# Editing a minibinder against a COQ10 START domain protein

The target is the coenzyme Q-binding protein COQ10 START domain-containing protein from a Chloroflexota bacterium.

Target sequence: MGAGRLGLTTYHFVTDWRFTAALQKVWSVVLDIERYPGWWKNFRRVQITRGDGKSVGSVIACEVRGSLPYSLNYALEVREAEEYRHILLRSTGDLVGTGRWEFSEAEPGIVKALYHWDVATTNPILNVVTPLAKGALARNHEQVMANGYAALRPHVES

Starting binder sequence: DRALAFLNMAREFRSQGFDTSEFIDALEDFRRRAPGMSPRRRRRELKYIVRRFKRYLERELRRLEREGDPSNRNDIRYLRNGIFFANIVINAD

Co-folded model of the target and the binder:
């Protein structure tokens, strides 16, 4: 069920990561979600609660902390997975909506990893203070993704 | 409209069982009087109300934390959120 159908304010983020790397390497590191707390420090806790974390039907519990002074807790369910091409995630919990990774070779030797995060908060306090919350949620997401990019680049580029 | 955001926040806390009627009344009164105030006076009066609201939220947060009841987990998170946004307004120019 989409967040917009519930009357919640929705947020739409797109992050474009680029690497001089092999596509299969970038894919494998991004999909190895249990390793995130070791390099993507914004992911405080990641636990696969169903499946292998990569196949359709897998569920992953996440605790993520960015610029906000508290963690966001949500579960991601793998809804679609096409090896080396994309993975579609459904989020429930503190953030409800979808996440979608898309991978392609933008140019010879350049991998494009595009992440769409289309969510609403289930936090009623954030929902009623939308003008104040909108920028804070955006900055939180942007910091999480910027930190991930900075950490991942040296890991996959070599 | 910062005042409206806090009015809606106080109403949401009331719907969750917190006694925020004092702050709802103060914010409603402020919003009625604000058009006749200078920008400086508006900022000062709003900050005063928001500081009092923040102190209330802090007292409720401490009470729930002392109780240690896991069923209060969401209330604790909501109180912390309210305190966070209160600080944004209190510290704004």
């Amino acid at each position: 069920m989409g967040a917009g159908r519930l009357g919640l304010t929705t947020y739409h983020f797109v992050t474009d990561w680029r690497f001089t790397a092999a596509l299969q390497k970038v894919w494998s590191v991004v999909l190895d979600i249990e390793r995130y707390p070791g390099w993507w420090k914004n992911f405080r806790r990641v636990q696969i609660t169903r499946g292998d974390g990569k196949s359709v039907g897998s569920v992953i519990a996440c605790e993520v902390r960015g610029s906000l002074p508290y963690s966001l807790n949500y579960a991601l369910e793998v809804r679609e997975a096409e090896e080396y091409r994309h993975i579609l995630l459904r989020s429930t919990g503190d953030l409800v909506g979808t996440g979608r990774w898309e991978f392609s070779e933008a140019e010879p030797g350049i991998v494009k990893a595009l992440y769409h995060w289309d969510v609403a908060t289930t936090n009623p306090i954030l929902n009623v203070v939308t003008p104040l919350a909108k920028g804070a949620l955006a900055r939180n997401h942007e910091q999480v993704m910027a930190n991930g990019y900075a950490a991942l680049r040296p890991h996959v580029e070599s | 409209d910062r005042a409206l955001a806090f009015l809606n926040m106080a109403r949401e806390f009331r719907s969750q069982g917190f006694d925020t009627s004092e702050f709802i009344d103060a914010l409603e009164d402020f919003r009625r009087r604000a058009p006749g105030m200078s920008p400086r006076r508006r900022r000062r009066e709003l900050k005063y109300i928001v500081r009092r609201f923040k102190r209330y939220l802090e007292r409720e947060l401490r009470r729930l934390e002392r109780e240690g009841d896991p069923s209060n987990r969401n209330d604790i998170r909501y109180l912390r959120n309210g305190i966070f946004f209160a600080n944004i307004v209190i510290n704004a120019d």

All structures and binding changes described here come from computation, not from laboratory measurement.

## Step 1: F85->W

F85, in the binder's helix 4, rests against target residues L126, V129, L132 and A133. With tryptophan in its place, the design ranks worse than the starting binder, which remains the running best. The variant cannot be placed reliably on the target. The larger indole ring may be too bulky for this hydrophobic patch.

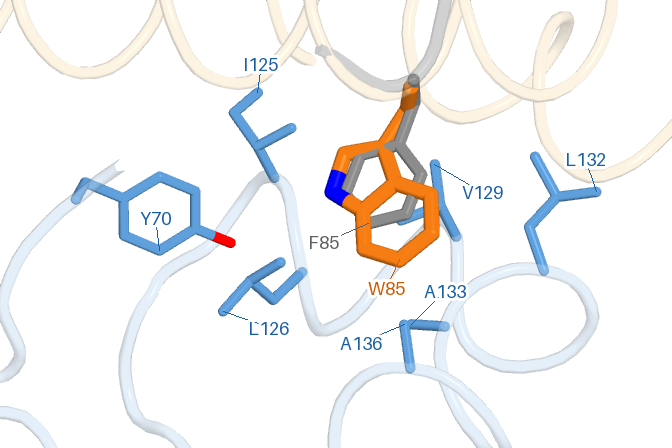
F85->W near target L126, V129, L132 and A133, with the old side chain gray, the new one orange and target residues blue. In every panel, a dashed line is a polar contact in that particular model; the text follows the consensus of the predictions, so the two can differ.

## Step 2: Y78->F

Binder Y78, also in helix 4, lies against target N123, P124 and I125. Removing its hydroxyl group is predicted to weaken binding, and the edit is dropped. The modelled complex becomes uncertain. The hydroxyl may matter, but no hydrogen bond from it to the target is evident, so the contacts leave the loss unexplained.

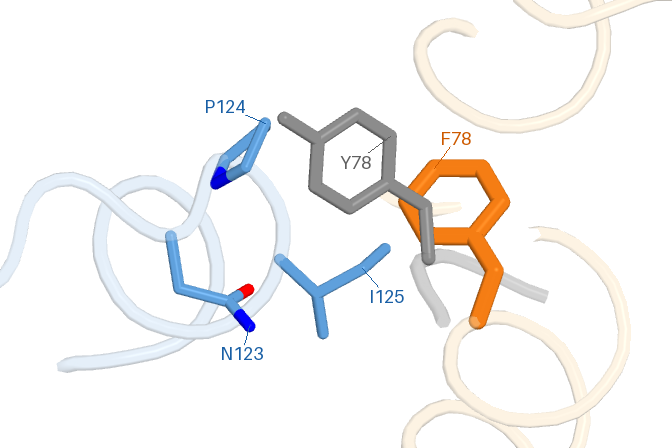
Y78->F beside target N123, P124 and I125.

## Step 3: F13->L

In the binder's helix 1, F13 meets target I125. The change to leucine is computed to be strongly unfavorable and is discarded. No dependable binding arrangement emerges. Leucine is also hydrophobic, so the shape or reach of the aromatic ring may be what counts here.

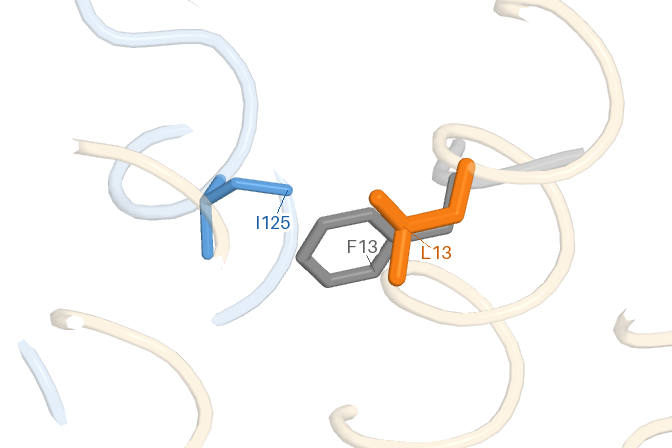
F13->L beside target I125, with the variant laid onto the earlier design's pose.

## Step 4: F13->G

This edit removes the side chain that binder F13 presents to target I125. The variant ranks worse, so phenylalanine stays. Again the binder's placement is uncertain. Both replacements suggest that the ring is useful, although the contacts do not explain why glycine, which also tends to destabilize helices, costs less than leucine.

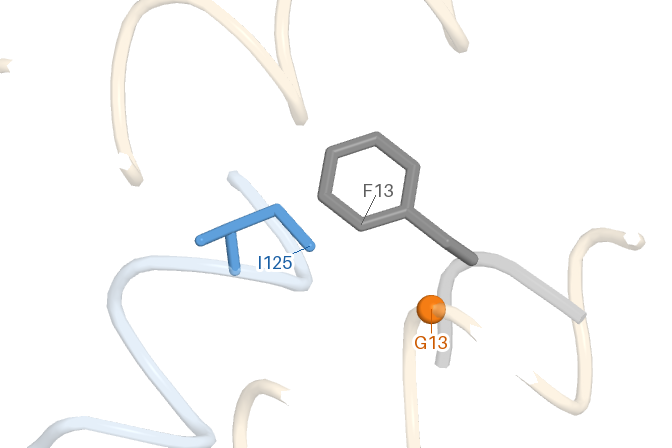
F13->G beside target I125.

## Step 5: F84->V

F84, in binder helix 4, leans on L68 and P69 in a target loop. Valine leaves the ranking about the same, and the running best stands. V84 touches P69 and Y70, while binder N81 loses its contact with Y70 and binder A5 gains one with target L132. A smaller nonpolar side chain appears adequate, with the gains and losses perhaps cancelling.

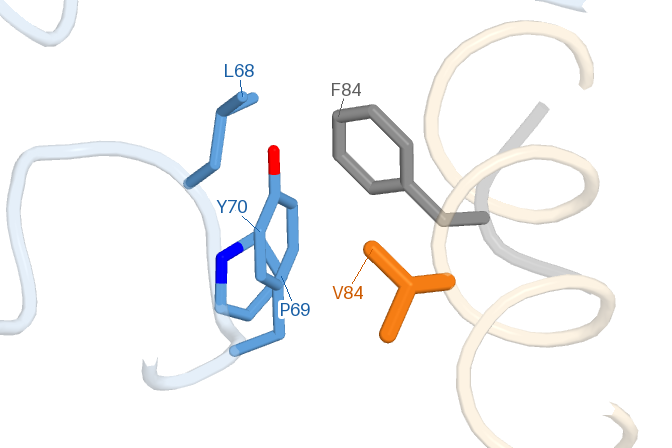
F84->V next to target L68, P69 and Y70.

## Step 6: A5->H

Binder A5, in helix 1, sits against target V129. Histidine here is computed to be unfavorable and is not kept. The prediction no longer settles on a trustworthy complex. Where alanine's methyl group already reaches the target, a larger and more polar ring probably fits poorly.

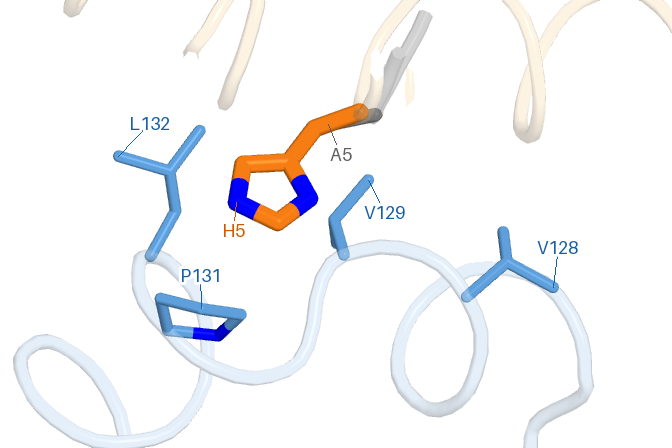
A5->H near target V128, V129, P131 and L132.

## Step 7: G82->M

G82, in binder helix 4, only grazes target I125. The methionine variant ranks worse, and glycine is retained. With the bound arrangement in doubt, there are no contacts to explain the result. One possibility is that the long side chain crowds the binder's own helices.

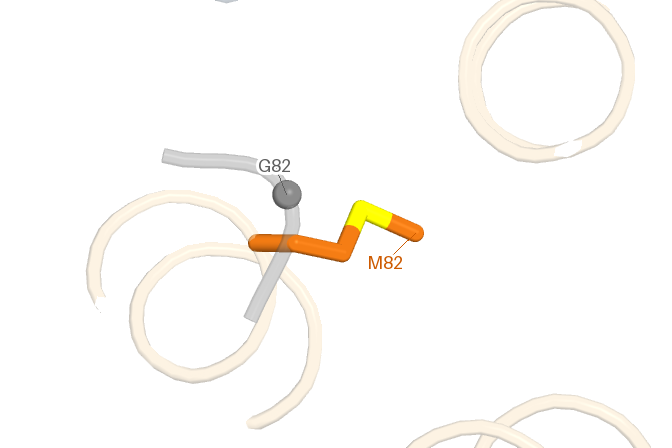
G82->M, with no target residue close enough to be drawn.

## Step 8: N81->M

Binder N81, in helix 4, contacts target Y70 and I125 and forms a hydrogen bond with N123. Methionine is predicted to strengthen binding greatly, and this variant becomes the running best.

The hydrogen bond disappears, but M81 reaches L68, P69, Y70, I125 and L126, bridging a target loop and a target helix. Nearby, binder R77 gains a contact with Y70 and binder R80 one with P69, while F84 loses L68 and F85 loses A133. The likely reason for the improvement is that these surroundings are mostly nonpolar. Burying a flexible hydrophobic side chain there can be worth more than a hydrogen bond made by an amide that must first shed its water.

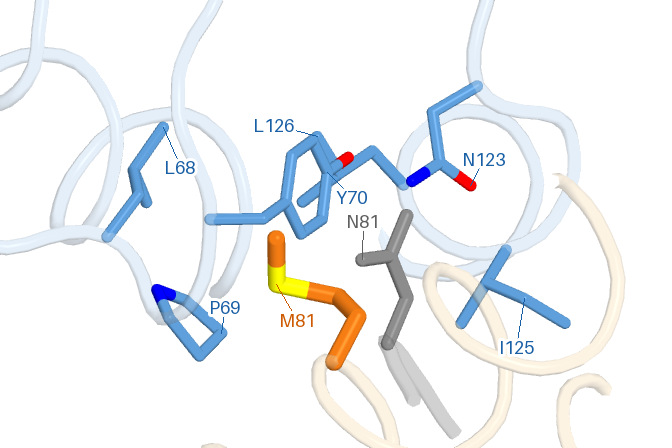
N81->M among target L68, P69, Y70, N123, I125 and L126.

## Step 9: F6->Y

In the running best, F6 of binder helix 1 makes only light contact with target L132. Tyrosine ranks worse and is set aside. Y6 brushes L132 in much the same way, so the contacts offer no explanation. The added hydroxyl may be poorly accommodated in a nonpolar setting.

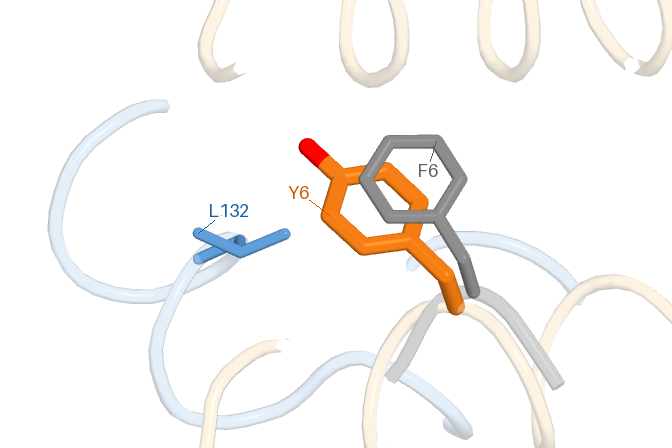
F6->Y beside target L132.

## Step 10: F85->L

With M81 present, binder F85 lies against target L126, V129, L132 and A136. The change to leucine is computed to be favorable, so the running best now carries N81->M/F85->L.

L85 only skims I125, L126, V129, L132 and A136, but binder F6 now sits firmly against L132 and binder F84 gains a contact with target S67. A smaller side chain may let its neighbors settle closer to the target. That reading fits the loss with tryptophan, although tryptophan was tried before M81 was introduced.

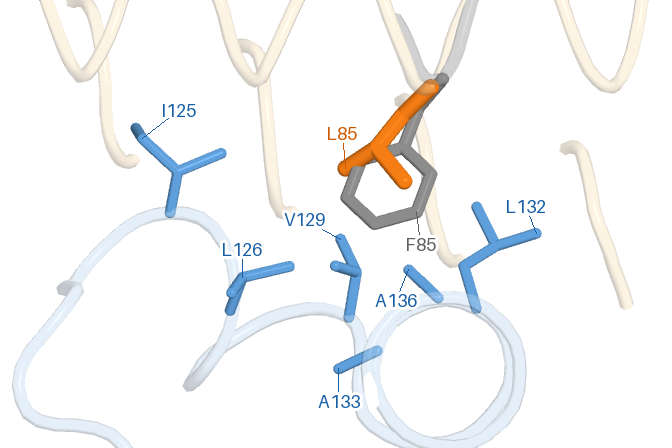
F85->L near target I125, L126, V129, L132, A133 and A136.

## Step 11: R77->K

Binder R77, in helix 4, rests on target Y70 and forms a salt bridge with D94. Predicted binding is essentially unchanged with lysine, and arginine stays. K77 preserves both interactions, which suggests that either long, positively charged side chain can serve.

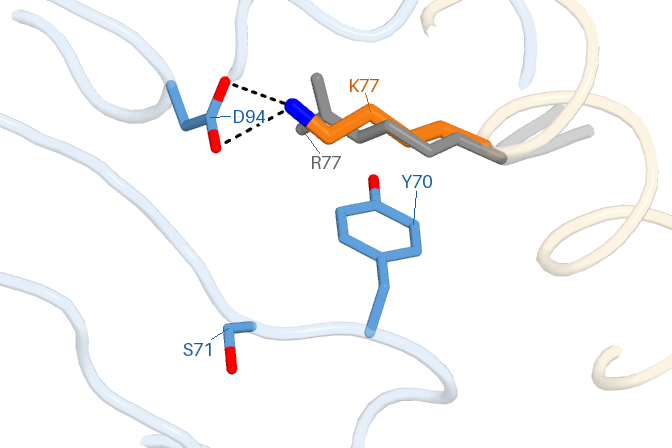
R77->K near target Y70, S71 and D94.

## Step 12: R2->H

R2, near the start of binder helix 1, has no lasting contact with the target. The histidine variant ranks about level with the running best and is not adopted. H2 does reach target L132, but this contact probably lies too near the edge of the interface to add much.

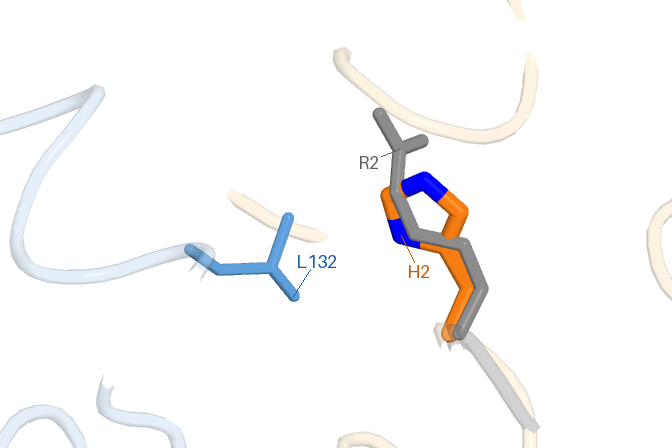
R2->H beside target L132.

## Step 13: R2->Y

Tyrosine now replaces the same binder R2, which makes no consistent target contact. The computed effect is neutral, leaving the running best as it is. Like histidine, Y2 touches target L132. Together, these variants show that an added contact need not improve predicted binding.

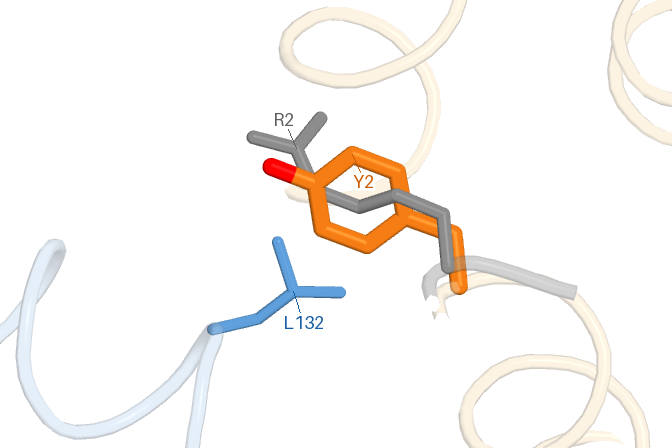
R2->Y beside target L132.

## Step 14: Q16->R

Binder Q16, in helix 1, makes glancing contact with target P124. Arginine ranks about the same and is not carried forward. R16 lies more fully against P124, but proline offers its charge no partner, which may be why the closer contact brings no clear gain.

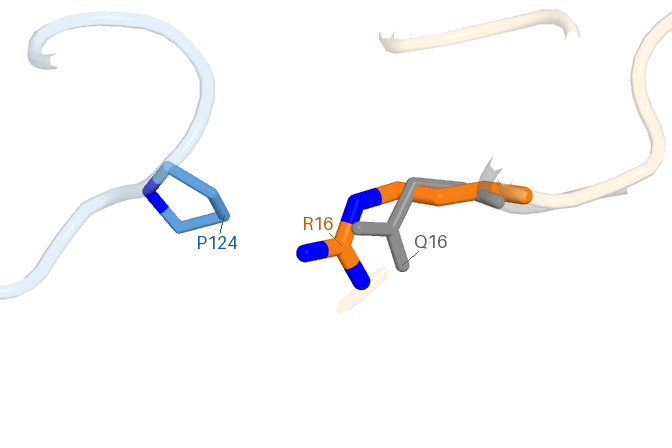
Q16->R beside target P124.

## Step 15: F84->K

Binder F84 now contacts S67 and P69 in the target loop. Lysine is predicted to weaken binding sharply and is rejected. The variant has no reliably modelled position on the target. Since valine was tolerated in the starting design, the likely problem is a charge placed against a largely nonpolar surface, more than the loss of the ring.

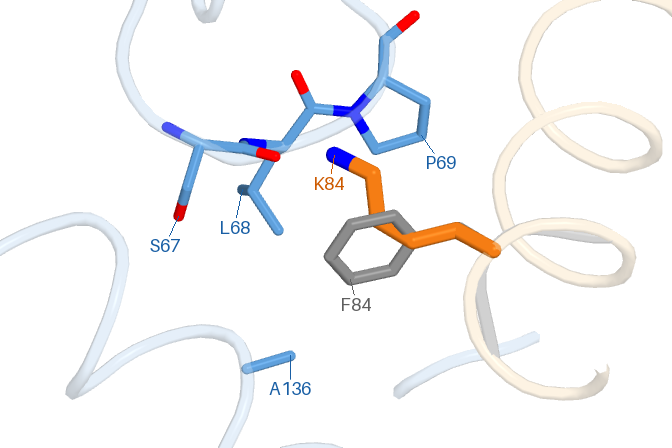
F84->K near target S67, L68, P69 and A136, with the variant laid onto the earlier design's pose.

## The final design: N81->M/F85->L

The best design overall is the one from step 10. It ranks far better than the starting binder, and its interface is predicted with confidence.

Final binder sequence: DRALAFLNMAREFRSQGFDTSEFIDALEDFRRRAPGMSPRRRRRELKYIVRRFKRYLERELRRLEREGDPSNRNDIRYLRMGIFLANIVINAD

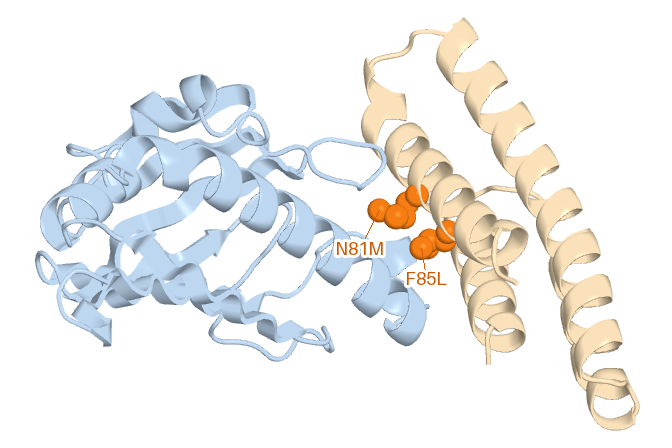
The whole final complex, with the target pale blue, the binder pale orange and the side chains that differ from the start as orange spheres.

## What this target wants from a binder

The predictions favor a mostly hydrophobic face built from two binder helices. In helix 1, A5, F6, N8, M9, E12 and F13 cover the target's P124, I125, V128, V129 and L132. In helix 4, Y78 meets N123, P124 and I125, while R77, R80, M81 and F84 line the loop from S67 to Y70. Binder N8, M9, E12 and R80 were not varied, so their preferences are unknown.

The largest predicted gain comes from a flexible nonpolar side chain at binder position 81, where methionine in the final design touches target P69, Y70 and L126. Alongside it, position 85 favors the smaller leucine over phenylalanine. Position 84 appears to need a nonpolar residue, though not necessarily an aromatic one. Arginine and lysine serve about equally at 77, opposite target D94. Among the residues tried, the predictions prefer phenylalanine at 6 and 13, tyrosine at 78, alanine at 5 and glycine at 82.

The predictions argue against added bulk at binder positions 5, 82 and 85, a positive charge at 84, a hydroxyl at 6, and loss of the ring at 13 or the hydroxyl at 78. Extra contacts at the rim, from positions 2 and 16, bring no clear computed benefit.